Minibinder designs against a sigma-70 family sigma factor

The target was a sigma-70 family RNA polymerase sigma factor from Actinomycetes.

Target sequence: MGDDEEHFSALFKQHYPDVVRFSARRTDPDQARDIAAETFLVAWRRFPELPDDPGDVLPWLYSVARKTIANQQRGDRRRLRLGARLRASSPAVISSDHAGGVVAALHIRDAMASLSPRDQETLQLVSWDGLDVSAAATVVGCTPRTFAVRLHRARRRLEHALAGGHAGEQAGQASPLSQQGLEMKGARS

Starting binder sequence: MFTEEELDKIKGYLEFAMETLVKYPEDSELHDLAFMAMKAIAKGEGDPDEIYEKGEKLIEKYEKKNA

Predicted structure:
């Protein structure tokens, strides 16, 4: 129908840059464009399932992109140890920040890498994608309450990892505010 | 409805349109191309010759601008 096509066209124009950015934070540039295209193809095929509430559309699109990324990364996981992911592995995500942020970004990256995949995703949705708890819960398919619990625990585990082996005496502290600045500097780029 | 070769070409035009829209988000012809390609790929709708014709014209247009 013409109404559906115009509605979808408007959603595409409004959200396409966000879906590309979401994908680019998780994949290389060639894959990010492919993920975005596949996301909107899925959304068009499933148009009757799109949320009517405009505020819910972007989280729904992110949920589609998340699944698309996971599917492609499943295939890439088999090739990851063959160096396929390193092709044009530009440090563009990191190299956009020159000064002292590079050292801080490396510490945060190492700490993030030490966390479970679920904890990493939980933190990325909030910190990298700027989603609130409700929107991030939609993306991963859980309740906002469940996501809030996951987020709290993921942040505490990140704090412990950032304190590293130094924190024998400082263990168990939940003072993320000062460490928050350290955590977020590298992720901004 | 479309052959694999036709779909590969149409997907190429979709990817071109989506990438170019990042730089030129107000170009209605790019939006039209993206939407035509999406309908062809997702629903098997449309005329591949129309997609090819519009896609090639827009590729030429933007190759000149980006030169």
């Amino acid at each position: 129908m013409g109404d559906d096509e115009e509605h979808f066209s408007a959603l595409f124009k409004q959200h396409y840059p966000d879906v590309v950015r979401f994908s680019a934070r998780r994949t290389d540039p060639d894959q990010a464009r492919d993920i975005a295209a596949e996301t909107f193809l899925v959304a068009w095929r499933r148009f009757p399932e799109l949320p009517d509430d405009p505020g819910d559309v972007l989280p729904w699109l992110y949920s589609v992109a998340r699944k698309t990324i996971a599917n492609q990364q499943r295939g890439d996981r088999r090739r990851l140890r063959l160096g396929a992911r390193l092709r044009a592995s530009s440090p563009a995500v990191i190299s956009s920040d020159h000064a002292g942020g590079v050292v801080a970004a490396l510490h945060i990256r190492d700490a993030m890498a030490s966390l479970s995949p679920r904890d990493q995703e939980t933190l990325q949705l909030v910190s990298w994608d700027g989603l609130d708890v409700s929107a991030a819960a939609t993306v991963v398919g859980c309740t906002p309450r469940t996501f809030a619990v996951r987020l709290h625990r993921a942040r505490r585990r990140l704090e412990h990892a950032l304190a590293g082996g130094h924190a024998g005496e400082q263990a168990g502290q939940a003072s993320p505010l000062s460490q928050q600045g350290l955590e977020m500097k590298g992720a901004r780029s | 409805m479309f052959t694999e070769e036709e779909l590969d070409k149409i997907k190429g035009y979709l990817e071109f349109a989506m990438e170019t829209l990042v730089k030129y988000p107000e170009d209605s012809e790019l939006h039209d191309l993206a939407f035509m390609a999406m309908k062809a790929i997702a629903k098997g709708e449309g005329d591949p010759d129309e997609i090819y014709e519009k896609g090639e014209k827009l590729i030429e247009k933007y190759e000149k601008k980006n030169a």

All structures, and all effects of substitutions on binding, were computed rather than measured.

Design 1 made two substitutions in the starting binder, E19->K in helix 1 and H31->Y in helix 2. E19 had formed a salt bridge with target R33, and H31 had rested against target K13. The modelled interaction became much stronger, and this design became the template, the base for further substitutions. K19 still touched target R33, without the salt bridge, while Y31 reached target F12, K13 and Y16. Binder M18 lost target F40, and binder L21 lost target F12. Broader aromatic packing may have outweighed these losses, though neither substitution was tested alone.

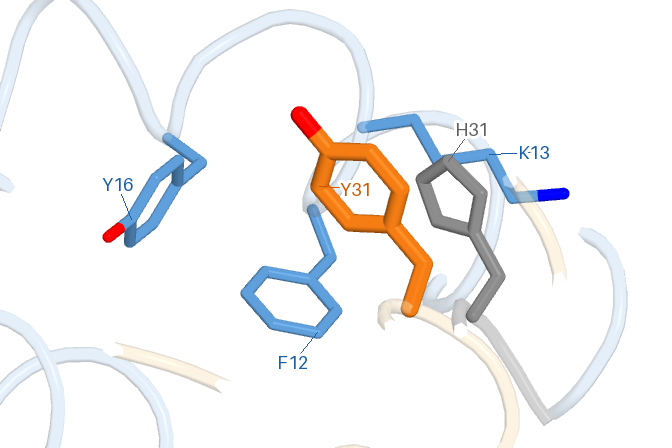
H31->Y with target F12, K13 and Y16, showing the old side chain in gray, the new one in orange and target residues in blue. Throughout, dashed lines are the polar contacts of just the one model drawn; the text follows the consensus of the predictions, so the two can differ.

Design 2 combined L21->F in helix 1 with I41->V in helix 2. In the template, L21 touched target Y16 and I41 touched target L41. The pair was predicted to be very damaging and was dropped. The binder could not be placed reliably, so crowding by the ring and lost packing from the shorter valine were only possibilities.

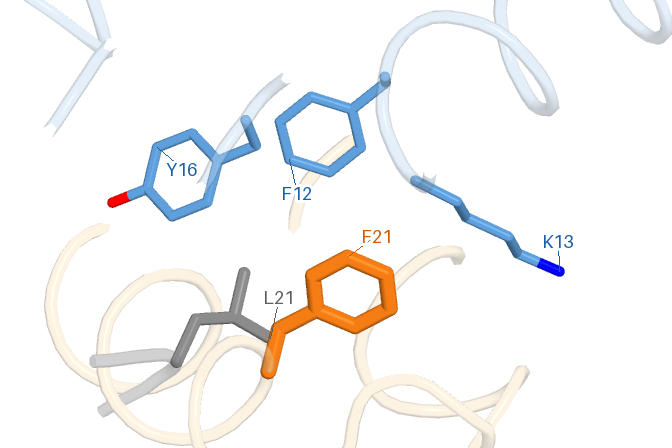
L21->F with target F12, K13 and Y16.

Design 3 introduced P25->M in the loop between the helices and S28->D in helix 2. P25 had no consistent target contact, and S28 only grazed target K13. This design was expected to be a stronger binder and became the template. M25 lay against target Y16 and P17, D28 formed a salt bridge with target K13, and binder V22 gained a backbone hydrogen bond to target Y16. Either the added nonpolar contact or the charge pairing could have been responsible.

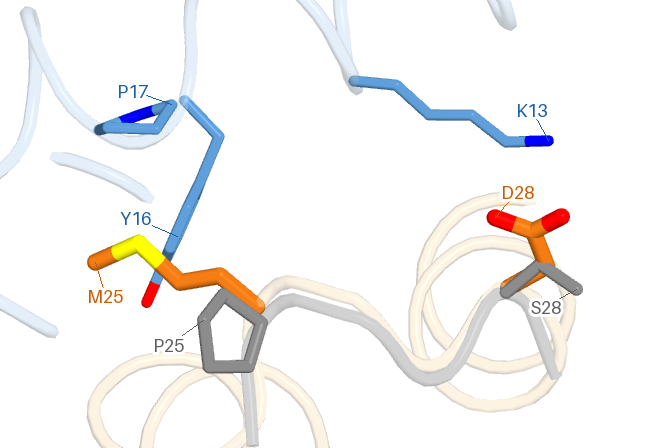
P25->M and S28->D with target K13, Y16 and P17.

Design 4 paired M18->E in helix 1 with the reversion M25->P. M18 had contacted target F12, Y16, A36 and A37, and M25 had covered target Y16 and P17. Predicted binding was far weaker, and the template was kept. No dependable complex emerged. Burying a carboxylate in a largely nonpolar patch was probably costly, and removing the loop methionine may have added to the cost.

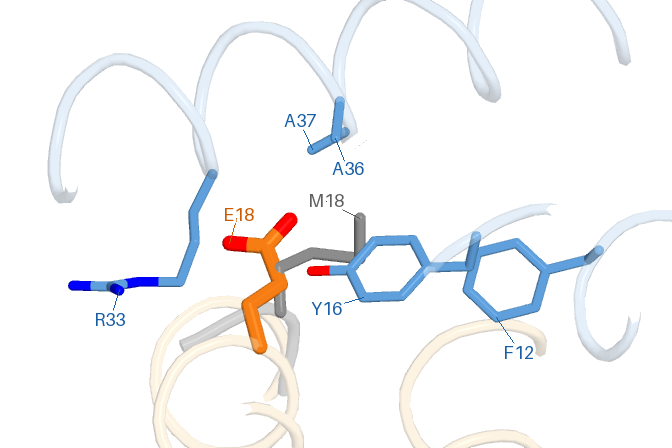
M18->E with target F12, Y16, R33, A36 and A37.

Design 5 carried only A42->Y, near the end of helix 2, where alanine sat against target R45. The substitution was expected to hurt badly and was discarded. The binding geometry was uncertain, but the helix may approach the target too closely here to fit a ring.

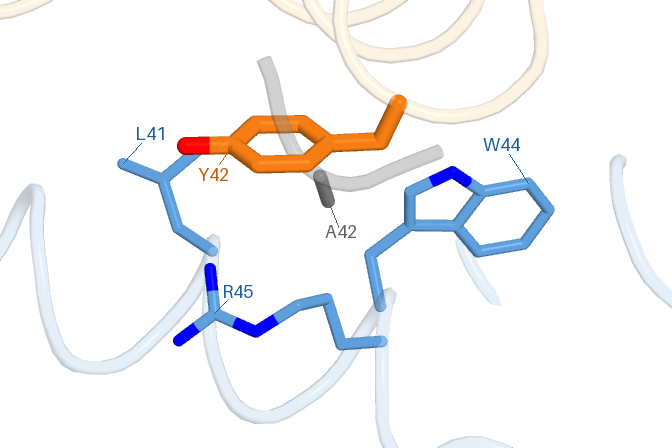
A42->Y with target L41, W44 and R45.

Design 6 tried A42->L together with L14->S in helix 1. A42 had touched target R45, and L14 target A37. The design was predicted to bind far more weakly, so neither substitution was retained. It had no trustworthy bound structure. Leucine may also have been too bulky at position 42, although trading a hydrophobic side chain for serine at 14 could equally explain the result.

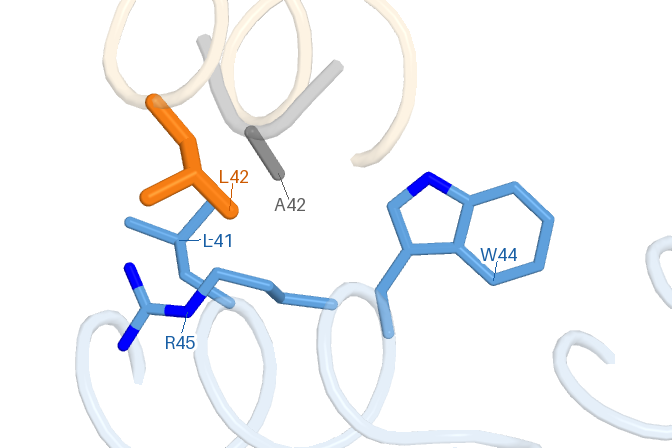
A42->L with target L41, W44 and R45.

Design 7 made V22->W in helix 1 and F35->H in helix 2. V22 had touched target R33 and made a backbone hydrogen bond to target Y16, while F35 lay against target E5, F8 and W44. The modelled interaction got much weaker, and the template stood. W22 reached target V20, R21 and R33 but lost the hydrogen bond. H35 kept target E5 and F8 and exchanged target W44 for S9. The smaller, more polar ring probably suited this aromatic patch poorly, but the tryptophan could also have contributed.

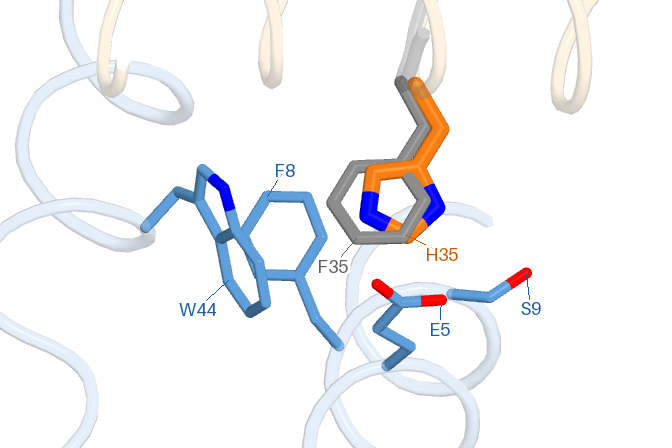
F35->H with target E5, F8, S9 and W44.

Design 8 altered both ends of helix 2 with D28->K and K43->L. D28 had paired with target K13, and K43 had lain along target W44 and R45. Together they were expected to hurt severely and were set aside. No convincing placement was found. A lysine at 28 would plausibly repel target K13, but that effect could not be separated from the loss of binder K43.

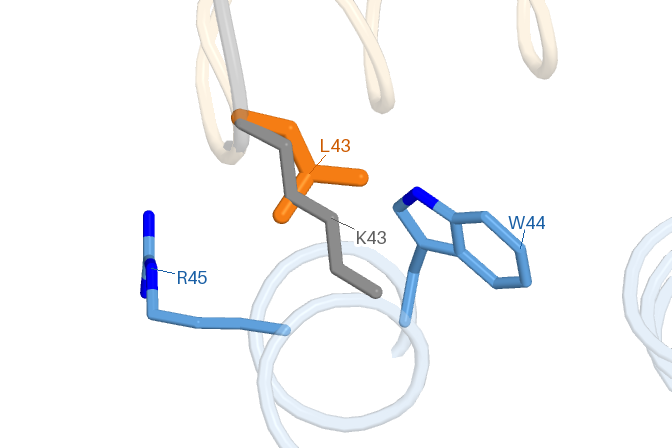
K43->L, overlaid on the template's pose, with target W44 and R45.

Design 9 tested L21->F alone, replacing the leucine that touched target Y16. It was expected to be a much weaker binder and was not adopted. Again the complex was poorly defined. Phenylalanine was thus enough for a large predicted loss without I41->V, perhaps because its rigid ring did not fit beside target Y16.

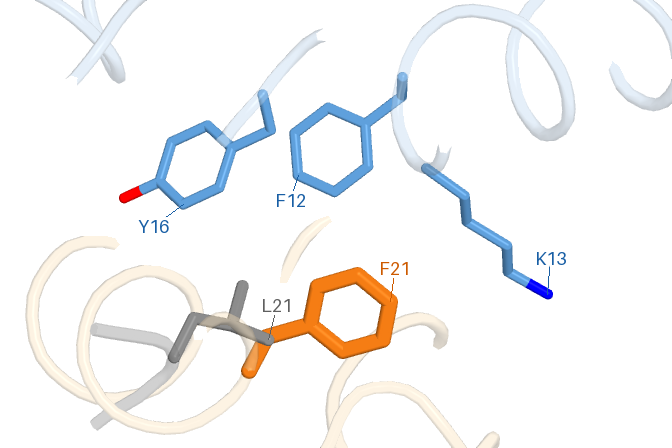
L21->F with target F12, K13 and Y16.

Design 10 combined M18->F and D28->E. M18 had sat among target F12, Y16, A36 and A37, and D28 had paired with target K13. The substitutions were predicted to be tolerated, with binding about unchanged, and the template stayed. F18 kept the methionine's contacts and added target F40, while E28 preserved the salt bridge. Binder F35 gained target S9, and binder L14 lost target A37. Conserving hydrophobicity at 18 and negative charge at 28 appeared sufficient.

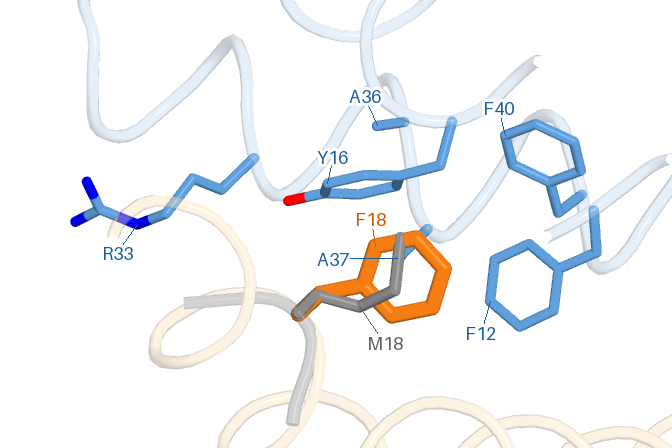
M18->F with target F12, Y16, R33, A36, A37 and F40.

Design 11 placed M25->Y in the loop, where methionine touched target Y16 and P17. It was predicted to bind more weakly, so methionine was kept. Y25 made no lasting target contact. A flexible side chain seemed able to settle onto this surface in a way that neither tyrosine nor the original proline could.

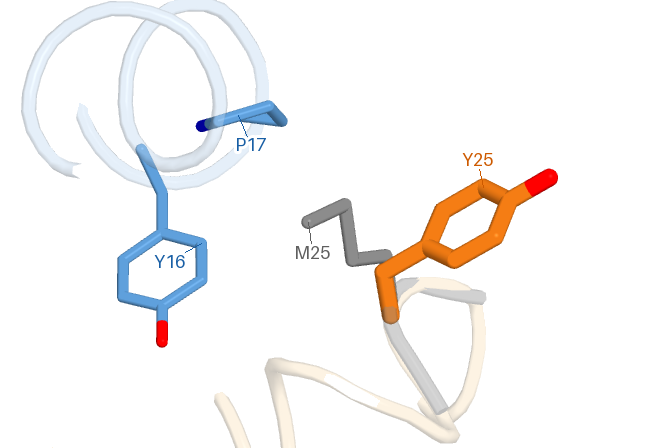
M25->Y with target Y16 and P17.

Design 12 made F35->Y and K43->D in helix 2. F35 had contacted target E5, F8 and W44, and K43 target W44 and R45. The modelled interaction weakened sharply, and both were dropped. The bound arrangement was unresolved. The added hydroxyl may have lacked room or a partner, and the short aspartate may have failed to reproduce lysine's packing.

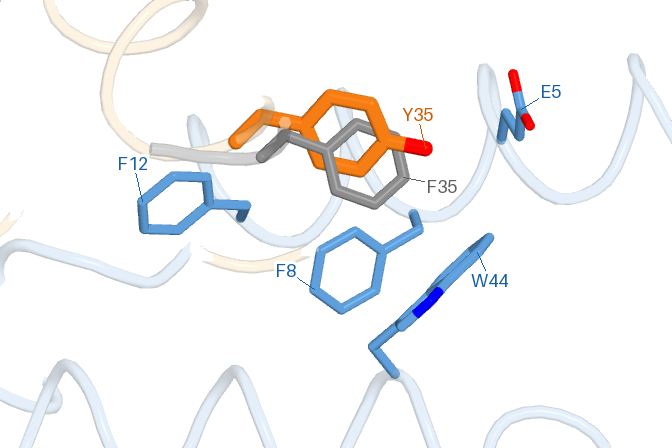
F35->Y with target E5, F8, F12 and W44.

Design 13 carried M38->I in helix 2, where methionine met target F8, F12, F40 and L41. The substitution was predicted to be advantageous and entered the template. I38 kept those contacts and added target W44. Binder F35 also reached target S9, and binder E45 hydrogen-bonded to target W44. The branched, less flexible side chain probably fitted this hydrophobic pocket more snugly.

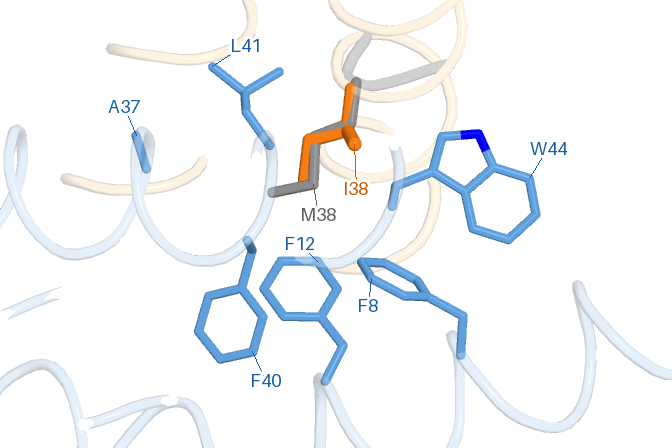
M38->I with target F8, F12, A37, F40, L41 and W44.

Design 14 paired M18->Y with D28->E. M18 had contacted target F12, Y16, A36 and A37, and D28 target K13. The result was expected to be a far weaker binder and was not carried forward. E28 kept the salt bridge, but Y18 lost target A36 and the backbone hydrogen bond to target Y16. Binder L14, K19 and V22 also lost contacts with target A37, R33 and Y16, respectively. Comparison with design 10 suggested that the tyrosine hydroxyl unsettled helix 1, although the template now also contained I38.

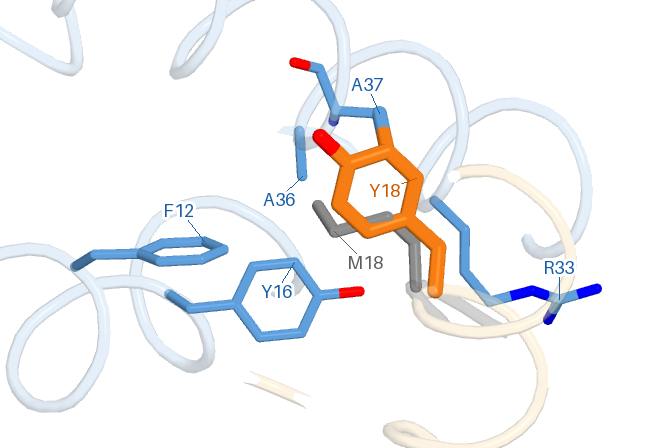
M18->Y with target F12, Y16, R33, A36 and A37.

Design 15 made M18->D alone, at the same site against target F12, Y16, A36 and A37. It was predicted to be highly damaging, and the template was retained. No reliable complex was obtained. As with glutamate, the likely cause was a charge placed where the target offered mostly nonpolar surface.

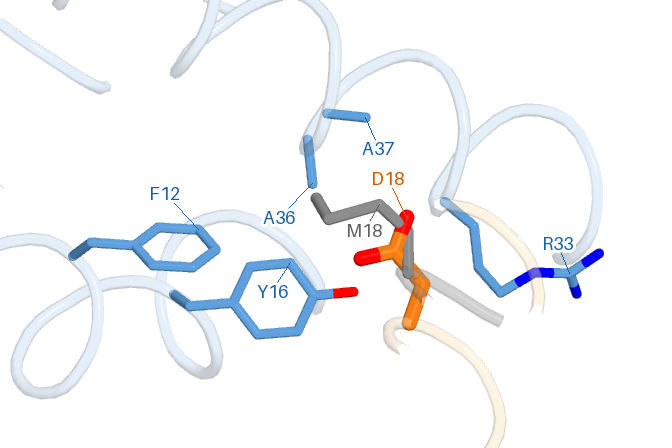
M18->D with target F12, Y16, R33, A36 and A37.

Design 13 was the best overall, carrying E19->K, P25->M, S28->D, H31->Y and M38->I. It was predicted to bind far more tightly than the starting binder, and its interface was modelled with confidence.

Final binder sequence: MFTEEELDKIKGYLEFAMKTLVKYMEDDELYDLAFMAIKAIAKGEGDPDEIYEKGEKLIEKYEKKNA

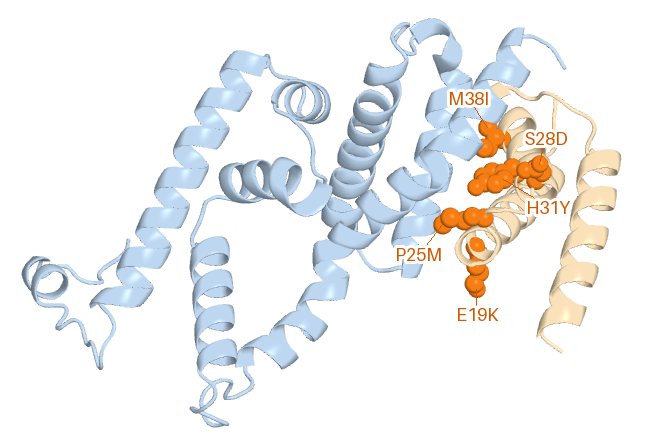
The final complex, with the target in pale blue, the binder in pale orange and side chains that differ from the start as orange spheres.

The predictions favored a nonpolar core at binder positions 18, 35 and 38, covering target F8, F12, Y16, F40, L41 and W44. Position 18 accepted methionine or phenylalanine, and isoleucine at 38 was the only gain traced to a single substitution. Phenylalanine fared best at 35, though its replacements were tested only in pairs. Binder L14, L21, V22, A34 and I41 supplied the surrounding packing.

Around that core, the predictions favored tyrosine at binder position 31, a flexible methionine at 25 against target Y16 and P17, and an acidic residue at 28 opposite target K13. The evidence for 28 and 31 came from paired substitutions. The best design also kept a small alanine at 42, lysine at 39 paired with target E5, and lysine at 43 along target W44 and R45. Binder K19 sat near the like-charged target R33 and may simply have been carried along.

The predictions argued against an acidic residue or tyrosine at binder position 18, phenylalanine at 21, tyrosine at 25 and bulk at 42. With less certainty, they also disfavored positive charge at 28 and more polar rings at 35.